Changing a minibinder against ribosomal protein bL12

The target was large ribosomal subunit protein bL12 from Haemophilus ducreyi.

Target sequence: MSLTNEQIIEAIASKSVSEIVELITAMEEKFGVSAAAAVAAAPAAAAAEEKTEFDVVLANAGANKVAVIKAVRGATGLGLKEAKDLVESAPATLKEGISKPEAEALKKELEDAGAQVEIK

Starting binder sequence: SSEYEARYEELLERALNAYDYYDEYKASGGKDEEVREKFRRAVELAEEMEDVPDPSVEEQVRAFKRALQ

Backbone model:
């Protein structure tokens, strides 16, 4: 047999202040922690799992291959042949394990050159 | 063919070399005549490789030539 929310509210409304304090204490004991502490813990745990390392993938060189090869050479430090081969082998990873701001800056540079780029 | 690939890599090298002089020319505000002449010659070298047609390089060469006008 379950109580409705209205029945619970009515029962609480009929109690004195001393009885409500006892009820709150019992609820905290039954659930193991105060509601304020449980709420505070959940946001911190969610924030602790953010990804910190990113890979930048050249999905497609686009129409302006010369500009993309130039940008890839600058970003990777590869020689011309290696940069050309990398661009022609798209989809290809350009950088691994870099920060999100670095990954976003590289993506923007390559997209400005006309490439299609993904951050993973 | 590996011979064609080697020729294509030479074309790219010439185009990227021209790009480097283009950047230098722009950095001078279009005012450095010595750099302008190096840029012009680098563009000419890339254009000379008619045996290796590539639309991306051809469009880039046309853009460089407009910048020299």
């Amino acid at each position: 047999m379950s109580l409705t929310n209205e029945q619970i509210i009515e029962a609480i409304a009929s109690k004195s202040v001393s009885e409500i304090v006892e009820l709150i204490t019992a609820m905290e004991e039954k659930f193991g922690v105060s509601a304020a502490a449980a709420v505070a813990a959940a946001p911190a745990a969610a924030a602790a799992e953010e990804k910190t390392e990113f890979d930048v993938v050249l999905a497609n060189a686009g129409a302006n291959k010369v500009a993309v090869i130039k940008a890839v050479r600058g970003a990777t430090g590869l020689g011309l042949k290696e940069a050309k081969d990398l661009v022609e082998s798209a989809p290809a990873t350009l950088k691994e394990g870099i920060s999100k701001p670095e990954a976003e800056a590289l993506k923007k540079e390559l997209e400005d050159a006309g490439a299609q780029v993904e951050i993973k | 063919s590996s011979e064609y690939e080697a020729r294509y890599e030479e074309l790219l090298e010439r185009a990227l070399n021209a790009y480097d002089y283009y950047d230098e020319y722009k950095a001078s505000g279009g005012k450095d005549e010595e750099v302008r002449e190096k840029f012009r010659r680098a563009v000419e070298l890339a254009e000379e490789m008619e045996d290796v047609p590539d639309p991306s390089v051809e469009e880039q060469v046309r853009a460089f030539k407009r910048a020299l006008q």

Every structure and every shift in binding described here was predicted by computation, and none was measured.

In the first trial, E59L gave a predicted binder about equivalent to the starting design. Position 59 lay in the binder's third helix, where neither glutamate nor leucine kept a steady contact with the target. The starting sequence remained the working design.

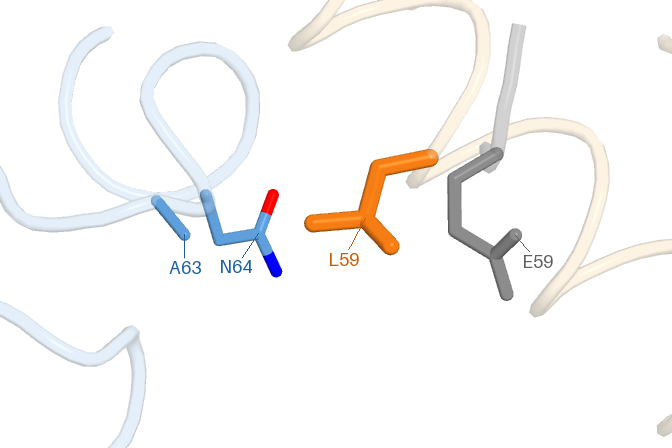
E59L near target A63 and N64, with the old side chain gray, the new one orange and the target's residues blue. Throughout, dashed lines are the polar contacts of just the one model drawn; the discussion ignores those that don't recur across predictions.

Next came E5W+E9D, and the predicted outcome was a loss of binding. In the binder's first helix, E5 had formed a salt bridge with target K84, while E9 had packed against and paired with both K81 and K84. The variant could not be placed reliably on the target, so its new contacts were unknown.

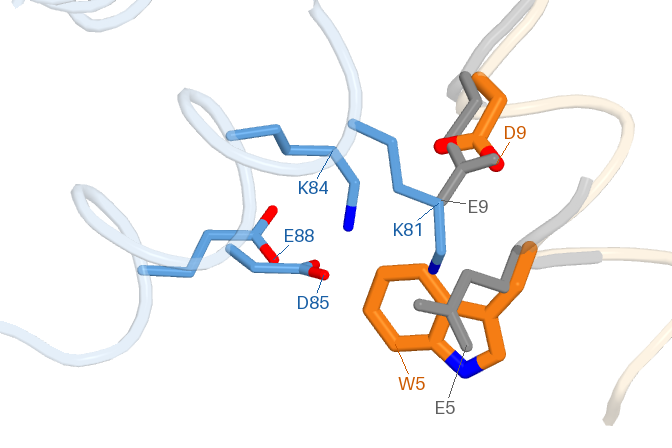
E5W+E9D overlaid on the earlier pose, with target K81, K84, D85 and E88.

E5W by itself weakened the modelled association, so the tryptophan did not need E9D to do harm. No dependable pose emerged. The change removed the charge that had paired with target K84 and brought in a large ring, which may have been a poor fit for so charged a patch.

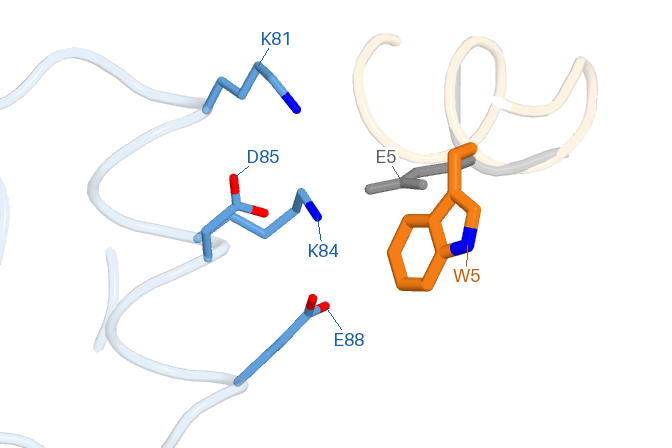
E5W overlaid on the earlier pose, with target K81, K84, D85 and E88.

L16E was predicted to hinder binding severely. The binder's L16, further along the first helix, had rested against target K70 and L80. You might expect a glutamate to welcome a nearby lysine, but the model found no convincing arrangement. Most likely this spot needed a nonpolar group against L80 and the hydrocarbon stem of K70.

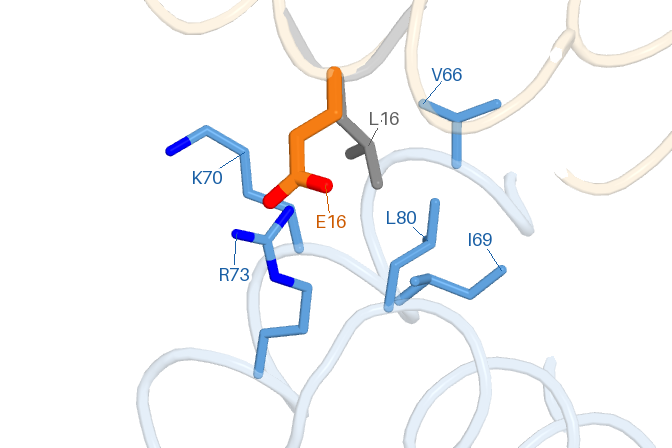
L16E overlaid on the earlier pose, with target V66, I69, K70, R73 and L80.

With A15Y, the binder was expected to be inferior to the working design. Its alanine had only grazed target V66. The tyrosine's position remained uncertain, but one reading is that there was too little room for a ring. A light contact need not mean an empty pocket.

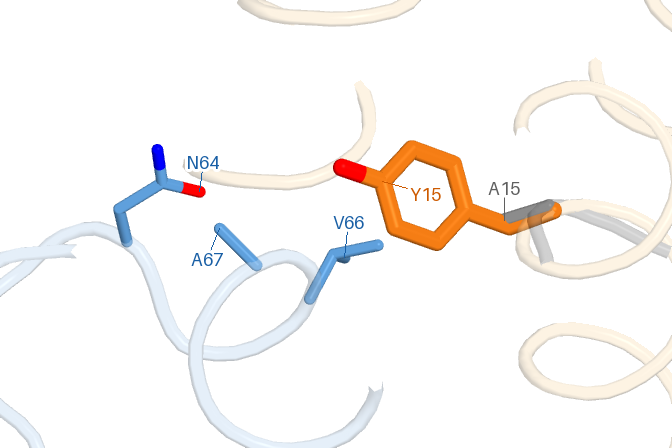
A15Y overlaid on the earlier pose, with target N64, V66 and A67.

E9K+Y19R made a far poorer predicted binder, with no settled pose. The binder's E9 had paired with target K81 and K84, and its Y19 had lain against V66 and K70. Both changes put positive charge next to target lysines, so repulsion was a plausible cause, though their shares could not be separated.

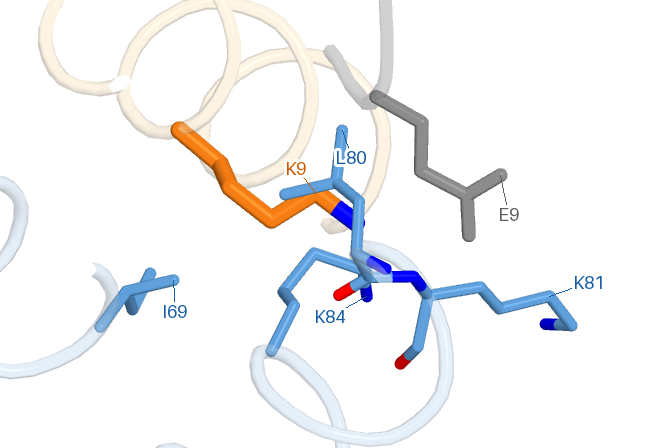
E9K overlaid on the earlier pose, with target I69, L80, K81 and K84.

For L12I+D20S, the computed result was a loss. The binder's L12 had nestled among target I69, L80 and K84, whereas D20 had just brushed K70. Isoleucine is as greasy as leucine but branches closer to the backbone, which could have spoiled the fit. Without a trustworthy complex, and with the serine arriving too, that remained a guess.

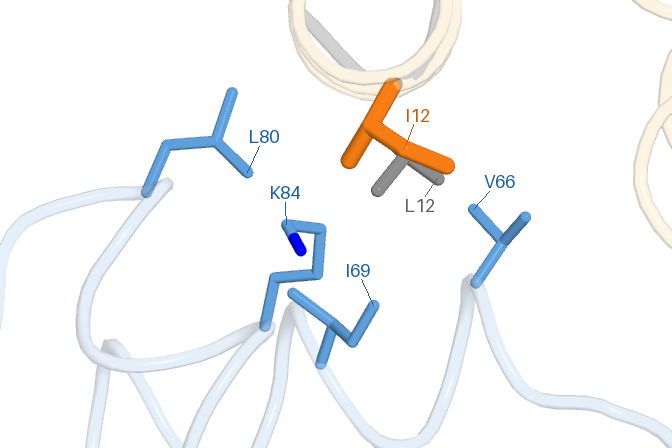
L12I overlaid on the earlier pose, with target V66, I69, L80 and K84.

Y8F weakened the predicted association and left the binding mode unresolved. The binder's Y8 had packed against target K65 and K84 and hydrogen-bonded to K65. Phenylalanine keeps the ring and lacks only the hydroxyl, so that hydrogen bond probably mattered.

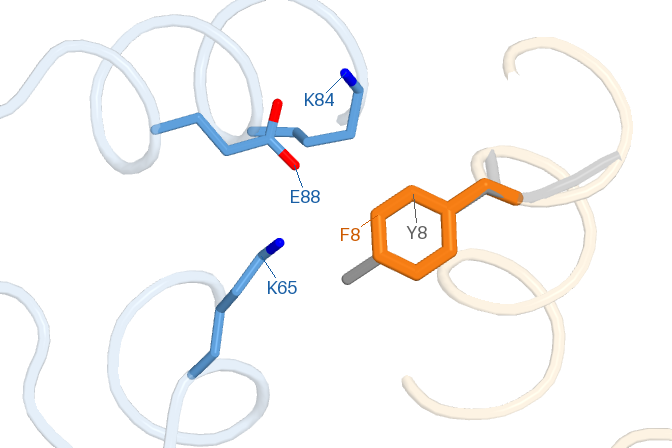
Y8F overlaid on the earlier pose, with target K65, K84 and E88.

E13Q+Y19M came out roughly neutral for predicted binding. On the binder, Q13 leaned on target L80 as the glutamate had, while M19 kept the tyrosine's contacts with V66 and K70 and also reached A67. Elsewhere, binder D20 and D54 gained salt bridges to target K70 and K65, respectively. Against that, binder E9 stopped packing on K84, and S56 lost its hydrogen bond to the backbone of V66. Gains and losses may have balanced, and neither change was kept.

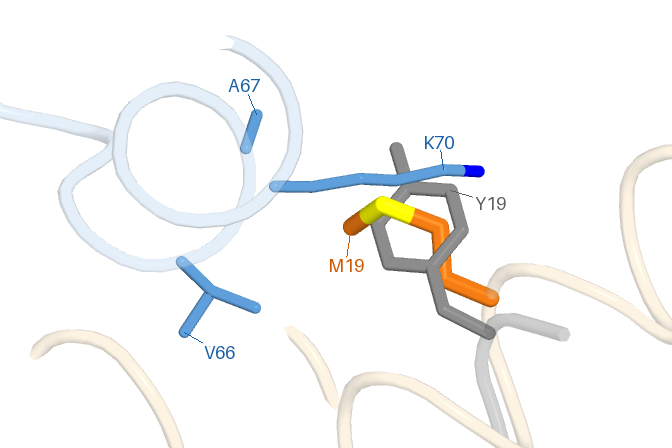
Y19M with target V66, A67 and K70.

E5D left the binder about on par with the working design in predicted binding. The shorter aspartate gave up the salt bridge to target K84 but also escaped the like charge of D85, and binder D20 picked up a salt bridge to R73. So the bridge from position 5 looked dispensable, which suggests that tryptophan's trouble had been its bulk or greasiness. E5 stayed.

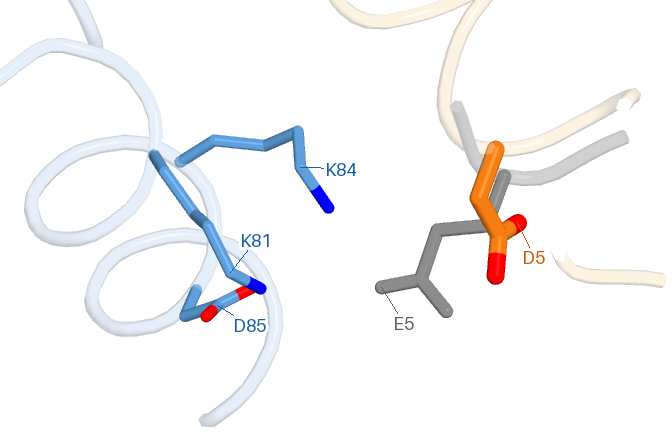
E5D with target K81, K84 and D85.

L12T+V57L produced a much poorer binder in the prediction. Binder L12 had sat against target I69, L80 and K84, and V57, in the third helix, against V66. A smaller, more polar threonine could have left a gap, and a larger leucine could have crowded V66. The pose was too uncertain to say which.

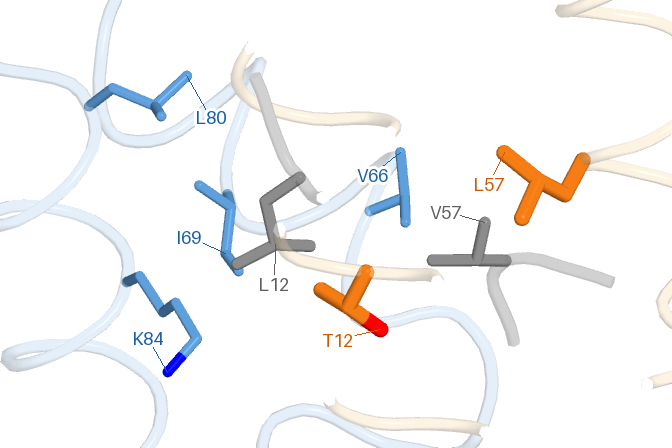
L12T+V57L with target V66, I69, L80 and K84.

The outcome of E9D+L16N was a large predicted loss, again without a credible pose. Aspartate shortened the binder's reach toward target K81 and K84, and asparagine replaced the leucine that had covered K70 and L80. Neither was tested alone, but the result agreed with L16E in suggesting that polar groups suited position 16 badly.

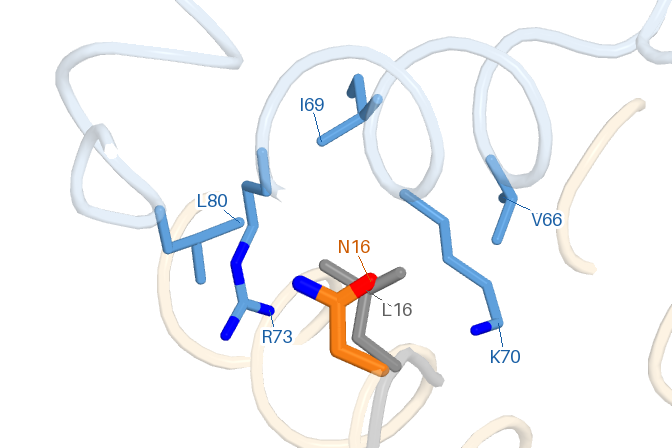
L16N overlaid on the earlier pose, with target V66, I69, K70, R73 and L80.

Y8F+L12I greatly weakened the computed association, and the binder's placement was unclear. The pair removed the hydroxyl that had bonded to target K65 and reshaped the side chain against I69, L80 and K84. Since Y8F alone had cost less, the isoleucine appeared to add damage of its own.

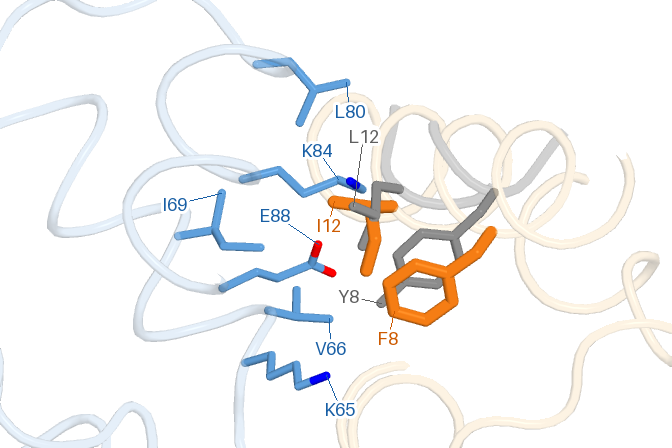
Y8F+L12I with target K65, V66, I69, L80, K84 and E88.

D23Y hindered binding in the model. The aspartate, late in the binder's first helix, had made a salt bridge with target K70. The tyrosine variant could not be positioned with any assurance, but a neutral ring cannot supply that charge pairing, and this may explain the loss.

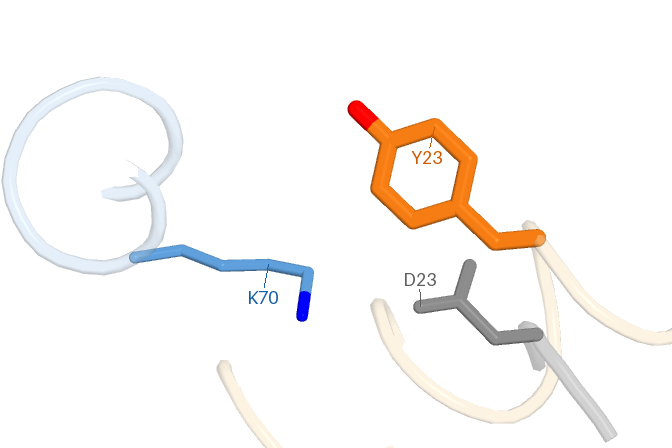
D23Y with target K70.

With Q60N, the binder was predicted to be superior to the working design. In the third helix, glutamine had made only glancing contact with target N64 and V66. Asparagine, one carbon shorter, hydrogen-bonded to N64, presumably because its amide now sat at a suitable distance from that loop residue. Binder L16 also gained packing on V66, and D20 a salt bridge to K70. This became the working design.

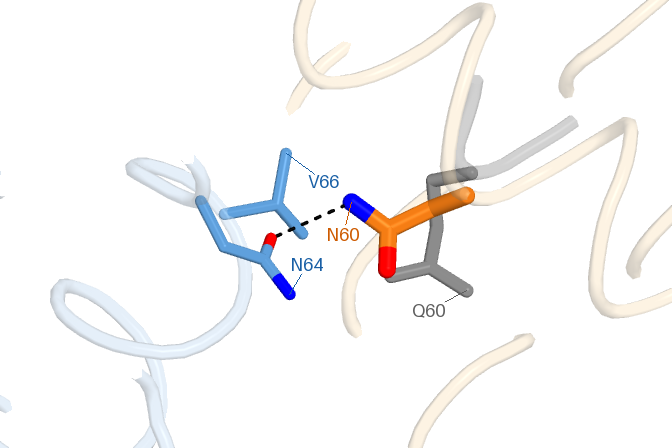
Q60N with target N64 and V66.

On that new background, Y19Q made a far poorer predicted binder. Here the binder's tyrosine had packed against target A67 and K70, and with glutamine no clear pose survived. Methionine had been tolerated alongside E13Q, while arginine had fared badly alongside E9K, so the position seemed to need nonpolar surface more than a ring as such.

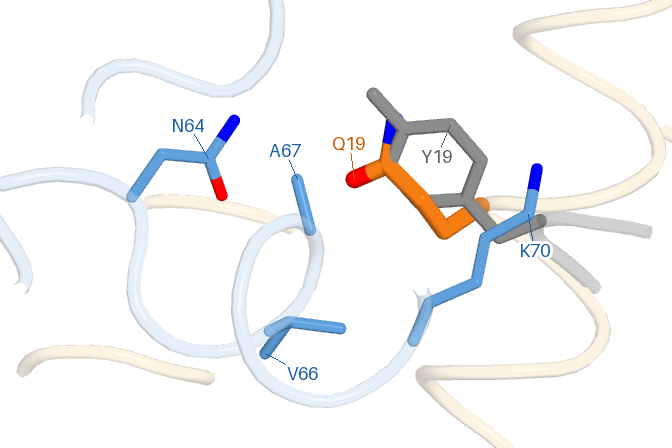
Y19Q with target N64, V66, A67 and K70.

The outcome of S2P+E59L was a large predicted improvement. Binder L59 now packed against target N64, where the glutamate had held no steady contact, while S56 gained packing on K65 and N60 on V66. Position 2, at the start of the first helix, had no lasting contact as either serine or proline. Remember that E59L had been neutral before Q60N. The leucine may have needed N60 beside it, or the proline may have steadied the helix's start, and the contacts could not settle the credit. Both changes were kept.

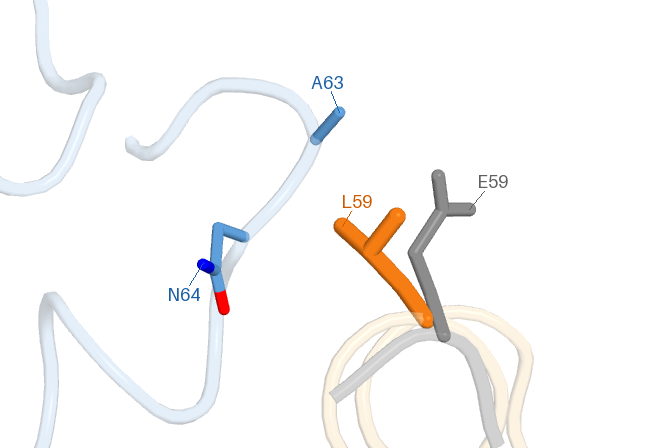
E59L with target A63 and N64.

That made S2P+E59L+Q60N the best design overall, with a confidently modelled interface and far better predicted binding than the start.

Final binder sequence: SPEYEARYEELLERALNAYDYYDEYKASGGKDEEVREKFRRAVELAEEMEDVPDPSVELNVRAFKRALQ

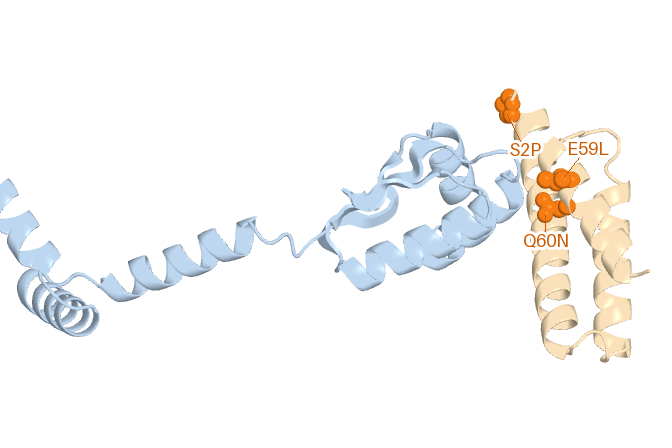
The whole final complex, with the target pale blue, the binder pale orange and the side chains that differ from the start as orange spheres.

So what did this target want? The predictions favored a nonpolar core on the binder's first helix, with leucines at 12 and 16 covering target I69, L80 and the stems of nearby lysines. They favored tyrosine, or possibly methionine, at 19 against A67 and K70, a small residue at 15 beside V66, and tyrosine at 8 with its hydroxyl reaching K65. Around that core, binder acids met target lysines: E9 paired with K81, and D20 and D23 with K70, while position 5 accepted either acid.

On the binder's third helix, the favored arrangement had S56 bonding to the backbone of target K65 and V66, a short amide at 60 bonding to N64, and leucine at 59 against that same residue, in a design that also carried P2. The predictions argued against polar side chains at 16 and 19 and against bulky rings at 5, 15 and 23. More tentatively, because those changes came in pairs, they also argued against isoleucine or threonine at 12 and against positive charge facing the target's lysines.